Minibinder designs against a YdhG-like protein

The target was a YdhG-like domain-containing protein from Bacillota.

Target sequence: MEKRKWESVQEYLDAADEKEKPYLEKMRALIREELPDAEECISYNMPAYRRKKVLVYFAAGKNHLGFYPTPGPIEHYAEDLKEYHTSKGSVQFPYAKPLPEELIRKMIRYRAEEEK

Starting binder: MTKKEKELEKLKKEFEEFLERNKDKLSKEELKQAKEYFKKGLKKGAGDFEEHFYIAKSYLDNNDGEYSMSPVDIIKEAVEELSKALDEEKAQ

The predicted pose of the binder on its target:
Amino acid sequence: MEKRKWESVQEYLDAADEKEKPYLEKMRALIREELPDAEECISYNMPAYRRKKVLVYFAAGKNHLGFYPTPGPIEHYAEDLKEYHTSKGSVQFPYAKPLPEELIRKMIRYRAEEEK
Amino acid sequence: MTKKEKELEKLKKEFEEFLERNKDKLSKEELKQAKEYFKKGLKKGAGDFEEHFYIAKSYLDNNDGEYSMSPVDIIKEAVEELSKALDEEKAQ
């Protein structure tokens, strides 16, 4: 991704290169399906999805799609995430592999339940 | 030490490590500002701020400088996002 200030998720995705774009589009679709009522916005200069507060973020990295569901989902699904590089609030999904779509949906749902 | 006190001490330690990792990217004034923003975040709500700090730190760590905000700007953003969340709770 280019380094600049993004004003919308669509603008962010339109700027993606061919390597990044399929992963960004799939992640956006998964989140919108699980959180149809969340506001799509930019936070930390990343695509983000908000109800009362931001629930999840994502961003393209050089060799991975970064998913930022906050610490709860990462901790709860730690066993399922063992093959991935994680931090306290994030997981890296390498472009070398397909996205683990059902696991991502589970993390999104878990995060949405925490917020309630 | 209580669990809450342990988590706060861990968060402070991680912030000090964050500053050390980024000290060459921070002017003297920016270092002071980052510390002020971190203190503001703790005052607003240490538990909720911890979540925002970890998002901010993870973003910088994952993006190897090419796609990242400056270290001071990302701590400022964490405080701003916490403030937005608290304001929206109040509006209910």

All structures and binding outcomes here are computed predictions, and none came from an assay.

1. For predicted binding, E51->D, A56->L and E81->K together were very harmful. In the starting binder, E51 had formed salt bridges with target K53 and R111, A56 had rested against target Y44, and E81 had paired with target R50. The new design could not be placed reliably, leaving the individual effects unclear. The starting binder remained the baseline.

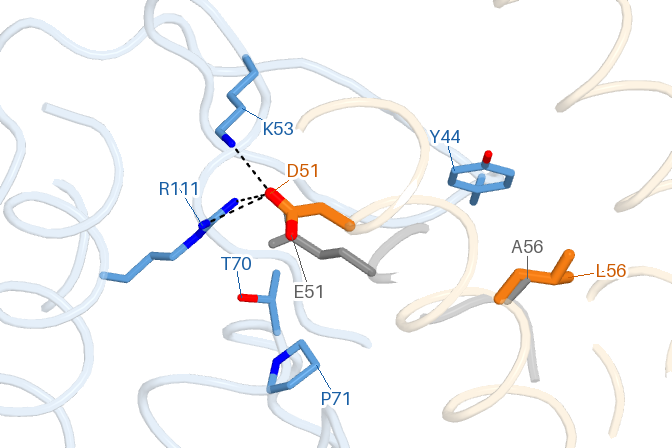
E51->D and A56->L near target Y44, K53 and R111, with old side chains gray, new ones orange and target residues blue. Here and below, any dashes link polar atoms that lie close in one sampled model; the description keeps to bonds found in a majority of the models.

2. D48->E, H52->Q and I55->V were likely beneficial for binding. In binder helix 3, Q52 preserved the histidine's hydrogen bonding to target Y44, while V55 still sat against target Y44, Y57 and T70 but no longer reached G89. Binder S58 gained a hydrogen bond to that glycine's backbone, and E48 made no lasting contact. No single change could be credited, and all three entered the baseline.

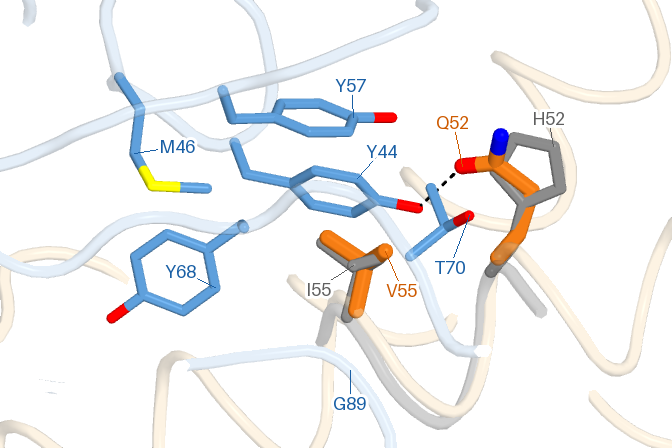
I55->V and H52->Q beside target Y44, Y57, T70 and G89.

3. The expected effect of Y59->E, N62->V and M69->E on affinity was severely detrimental, and the design was dropped. No dependable complex emerged. Binder Y59 had covered target M46 and Y68, M69 had touched target Y44, and N62 had hydrogen-bonded to target Y68, S90 and Q92. Putting charges on hydrophobic surfaces while removing a hydrogen-bonding amide plausibly mismatched both kinds of site.

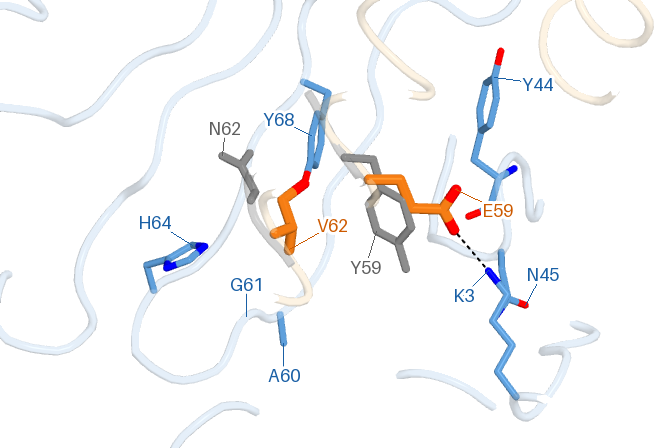
N62->V and Y59->E with target Y44, H64 and Y68.

4. Placed in the baseline, E66->L, I74->L and E77->W shifted predicted binding sharply for the worse. In binder helix 4, W77 spread over target K5, Y44 and N45 but lacked the glutamate's hydrogen bond to the Y44 backbone. Binder L74 and M69 lost touch with that tyrosine, E81 lost its salt bridge to target R50, and L66 only grazed the target. The bulky indole may have displaced the binder. None was kept.

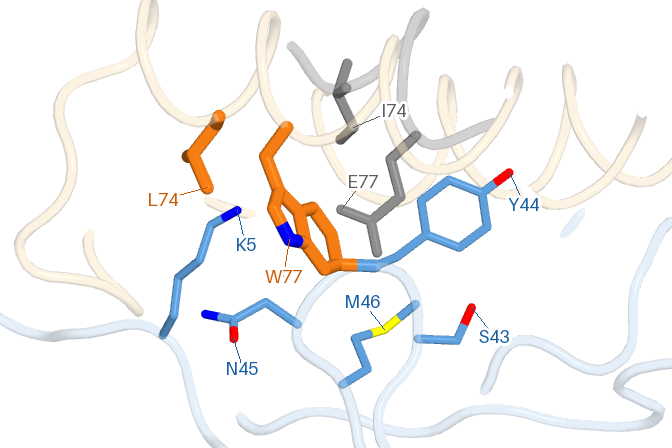
E77->W and I74->L near target K5, Y44 and N45, with the old binder superimposed on the new pose.

5. In the model, E51->D, N62->E and E77->M harmed binding, so the baseline stood. Binder D51 held target R111 but lost K53, as might follow from a side chain one carbon shorter. E62 still bonded to target Y68 and S90 but not Q92, and M77 touched target Y44 without bonding to its backbone. Each position thus kept only part of its polar or packing role.

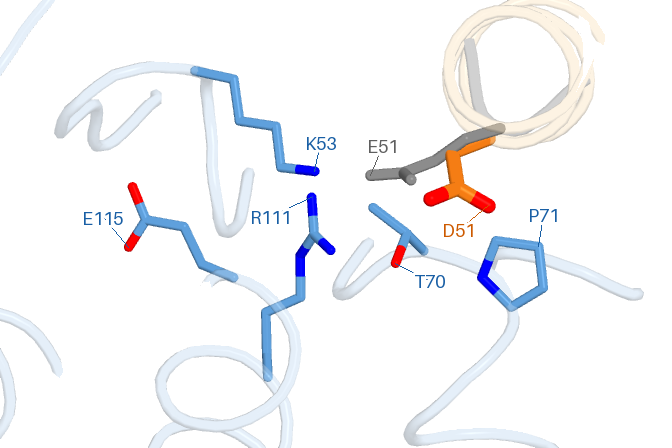
E51->D with target K53, T70, P71 and R111.

6. Relative to the baseline, S58->N, E66->K and E77->T were likely very detrimental to binding. Binder N58 retained target Y68 and S87 but lost the bond to the G89 backbone, and T77 lost the bond to the target Y44 backbone. Binder Y54 and V55 came away from target P71 and T70, respectively. New salt bridges from loop residue K66 to target D17 and E20 evidently did not compensate, and the design was set aside.

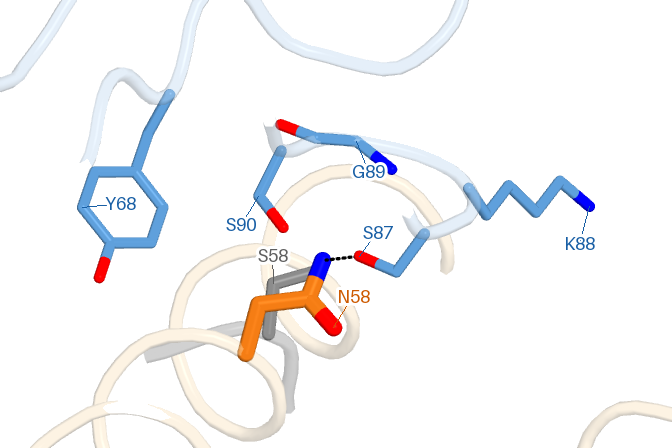
S58->N beside target Y68, S87 and G89.

7. The computed effect of K44->E, A56->G and E77->Q on affinity was beneficial. Binder position 44 stayed out of the interface, G56 only brushed target Y44, and Q77 lay against that tyrosine without the former backbone bond. However, the backbone of binder A78 now hydrogen-bonded to Y44, Q52 bonded to target Y57, and E48 paired with target K53. Removing the alanine methyl may have let the tyrosine settle differently, though this was not tested alone. This became the baseline.

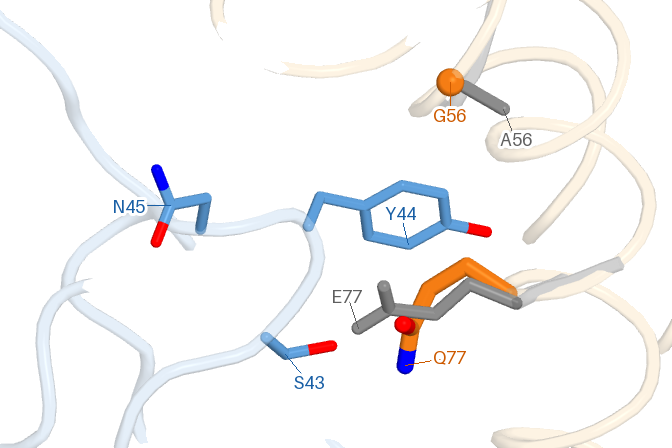
E77->Q and A56->G around target S43, Y44 and N45.

8. Y59->R, I74->V and E81->K moved predicted binding unfavorably and were not retained. Binder R59 kept target M46 and Y68 and bonded to the target backbone at Y44 and N45, but lost A59. K81 still bonded to target S43, yet a lysine could not replace the glutamate's salt bridge with target R50. Binder V74 scarcely reached target Y44, and Q52 lost a hydrogen bond to it.

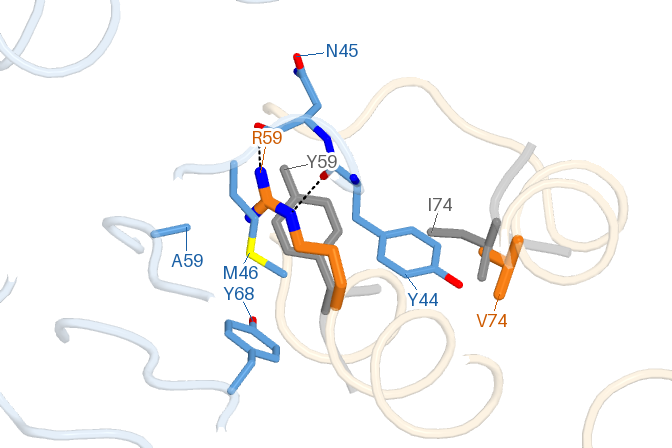
Y59->R and I74->V among target Y44, N45, M46, A59 and Y68.

9. For modelled binding, E51->G, N62->V and M69->E were highly damaging. Binder G51 had no carboxylate for target K53 and R111, and V62 could not reproduce the asparagine's hydrogen bonds to target Y68, S90 and Q92. In the loop, E69 gave up the methionine's packing against target Y44 and N45. These losses at separate patches probably added up, and the baseline was unchanged.

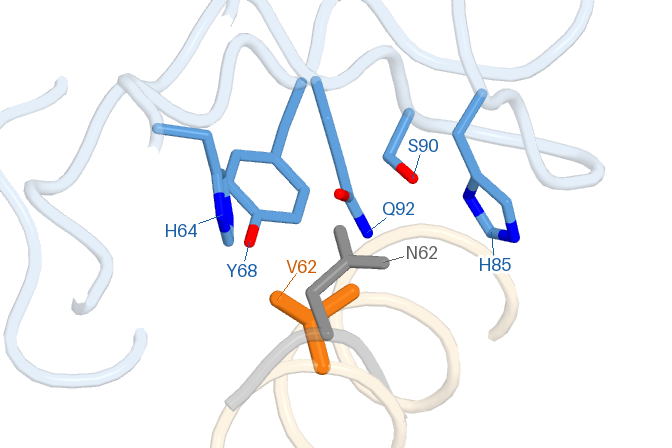
N62->V facing target H64, Y68, S90 and Q92.

10. S58->G and L82->A were likely favorable for binding, and both were carried forward. Binder G58 gave up the serine's hydrogen bond to target S87 and its packing against Y68, and neither residue at position 82 contacted the target consistently. Binder A85 gained contact with target K53, while I74 left target Y44. The contacts did not readily explain the gain, although smaller residues may have eased the fit.

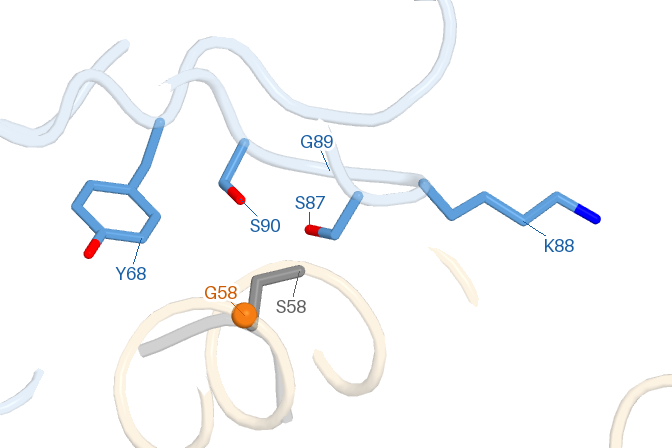
S58->G next to target Y68, S87 and S90.

11. No effect on affinity was expected from K4->E, K40->D and A46->V. These positions, in binder helices 1, 2 and 3, had no persistent target contact before or after, which probably explained why even charge reversals mattered so little. The baseline was retained.

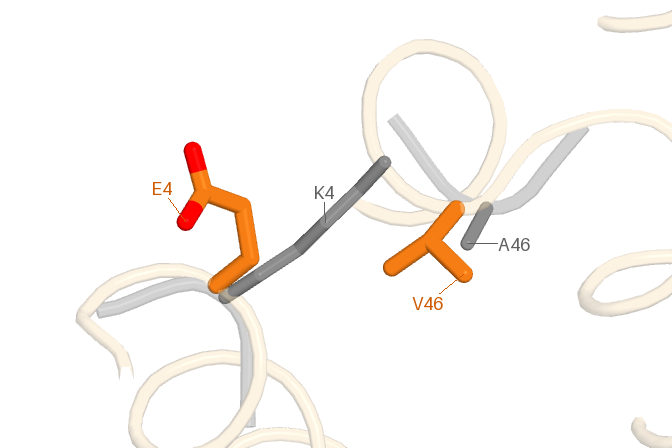
K4->E and A46->V, with no target residue near enough to show.

12. Introduced into the baseline, E51->D, Y59->D and Y67->F greatly weakened predicted binding and were discarded. This time binder D51 reached neither target K53 nor R111 and simply rested on P71. D59 hydrogen-bonded to target Y68 but lost A59 and set a charge against M46, probably a poor substitute for an aromatic ring. F67, like the tyrosine, only skimmed the target's N-terminus.

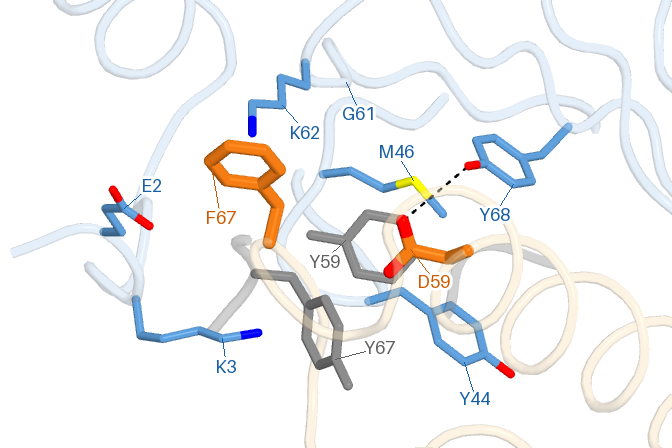
Y59->D and Y67->F near target E2, K3, M46 and Y68.

13. For predicted binding, K4->E and E89->L were inconsequential, and neither was adopted. Binder positions 4 and 89, near opposite ends of the chain, formed no regular contacts with either the old or the new side chains. The added leucine apparently had nothing on the target to bury against.

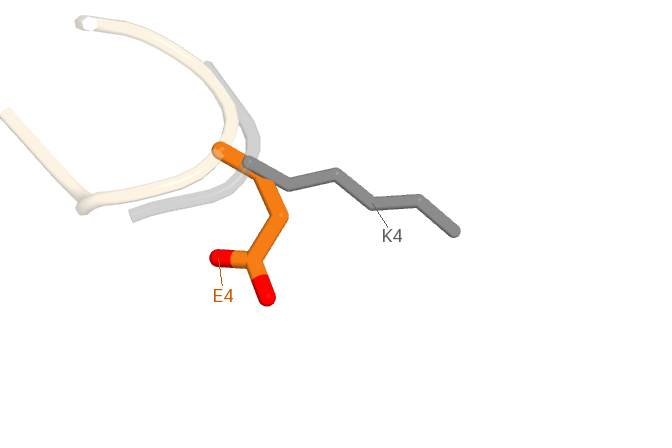
K4->E, with no target residue close enough to draw.

14. N63->K, Y67->H and E81->K were likely strongly detrimental to binding, leaving the baseline in place. Binder K63 lost the asparagine's hydrogen bond to target Y68, and H67 remained peripheral. K81 again kept target S43 but forfeited the R50 salt bridge, presumably because both side chains were now positive. Binder Q52 and A78 also lost hydrogen bonds to target Y44, suggesting a wider disturbance.

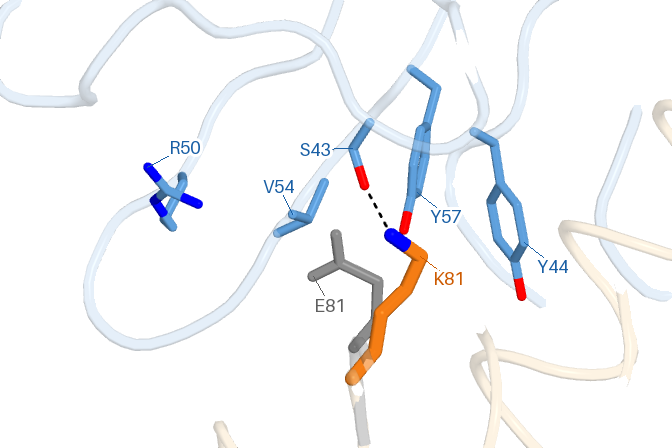
E81->K beside target S43, Y44 and R50.

15. The predicted effect of E48->R and Q77->Y on affinity was detrimental. Binder E48 had paired with target K53, whereas the like-charged R48 found no partner. Y77 lay against target Y44 as the glutamine had, but binder Q52 lost a bond to Y44, and binder S68 and M69 let go of target N45. Either the charge reversal or the larger ring could have been responsible, and neither was kept.

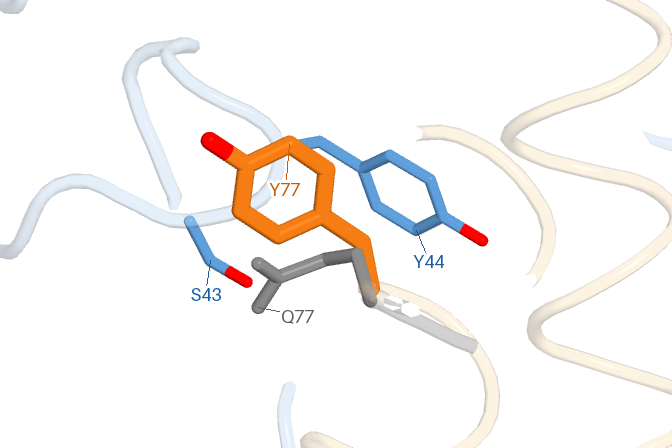
Q77->Y with target S43 and Y44.

16. Q52->Y, V55->H and Q77->I shifted computed binding far in the unfavorable direction and were rejected. Binder Y52 kept a backbone hydrogen bond to target Y44 and reached K53 and V54, but lost the glutamine's other bonds to Y44 and Y57. H55 lost target T70, while I77 still touched Y44. Binder N62 also lost its bond to target Y68. The larger rings may have kept helix 3 from seating properly.

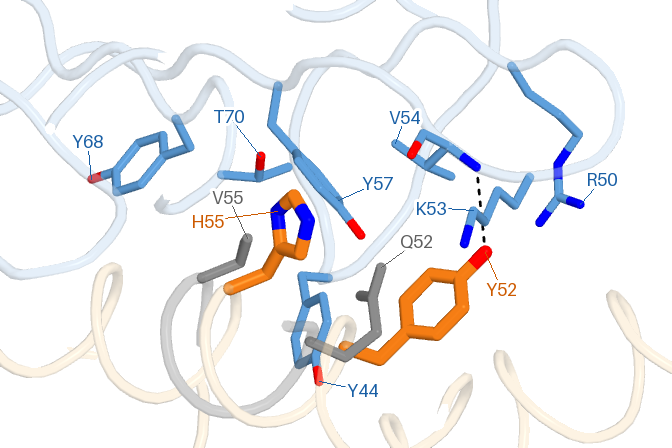
V55->H and Q52->Y among target Y44, K53, V54, Y57 and T70.

17. For predicted binding, Y54->H, Y59->L and Q92->Y were harmful and were not taken up. Binder H54 kept the contacts with target P71 and K88, and L59 kept target M46 and Y68 while exchanging A59 for Y44. At the binder's C-terminus, Y92 lost the glutamine's hydrogen bond and packing with target K52, and N63 no longer bonded to target Y68. A new salt bridge from binder E14 to target K88 apparently did not offset these losses.

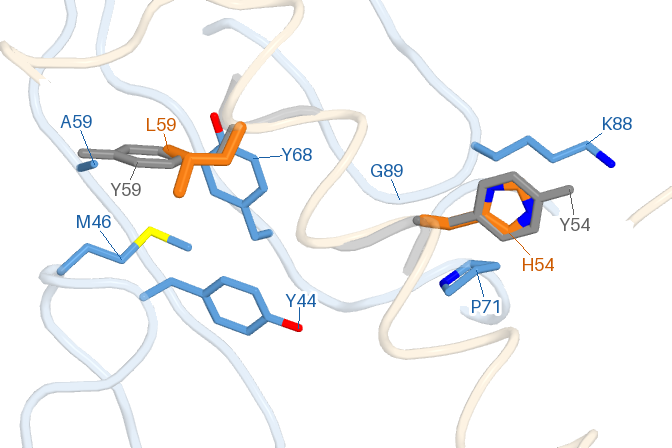
Y59->L and Y54->H with target M46, Y68, P71 and K88.

Design 10 was the best overall, with a confidently modelled interface and far better predicted binding than the start. It carried K44->E, D48->E, H52->Q, I55->V, A56->G, S58->G, E77->Q and L82->A.

Final binder: MTKKEKELEKLKKEFEEFLERNKDKLSKEELKQAKEYFKKGLKEGAGEFEEQFYVGKGYLDNNDGEYSMSPVDIIKQAVEEASKALDEEKAQ

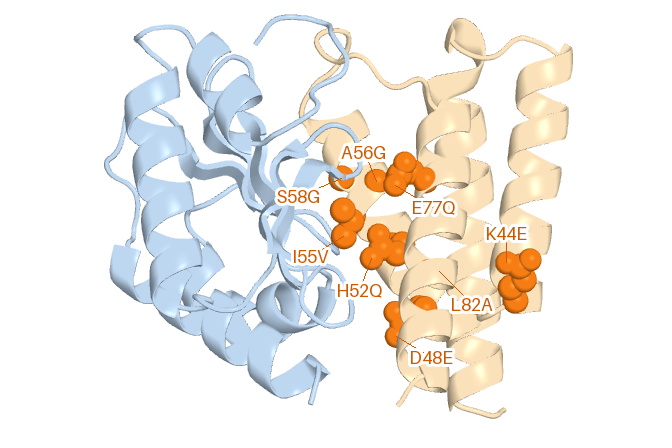
The final complex, with the target pale blue, the binder pale orange and side chains that differ from the start as orange spheres.

The predictions favored a binder built around target Y44, with a hydrogen-bonding glutamine at binder position 52, a compact valine at 55, methionine at 69, glutamine at 77 and the backbone of A78. At the neighboring target Y68, they favored binder Y59, whose ring also covered target M46 and A59, and the amides of binder N62 and N63, with N62 extending to target S90 and Q92. Binder Y54 lay against target P71 and K88, and binder Q92 bonded to target K52.

The target's basic residues were best met by glutamates: binder E51 for K53 and R111, E48 for K53, and E81 for R50. Glycines at binder positions 56 and 58 accompanied predicted gains, while changes away from the interface at 4, 40, 46 and 89 made little difference.

The predictions argued against shortening E51, placing positive charge at binder 48 or 81, replacing Y59, N62 or M69, and crowding target Y44 with large rings. Because every design combined changes, these preferences were inferences, firmest where the same loss recurred, as at binder positions 51, 59, 62 and 81.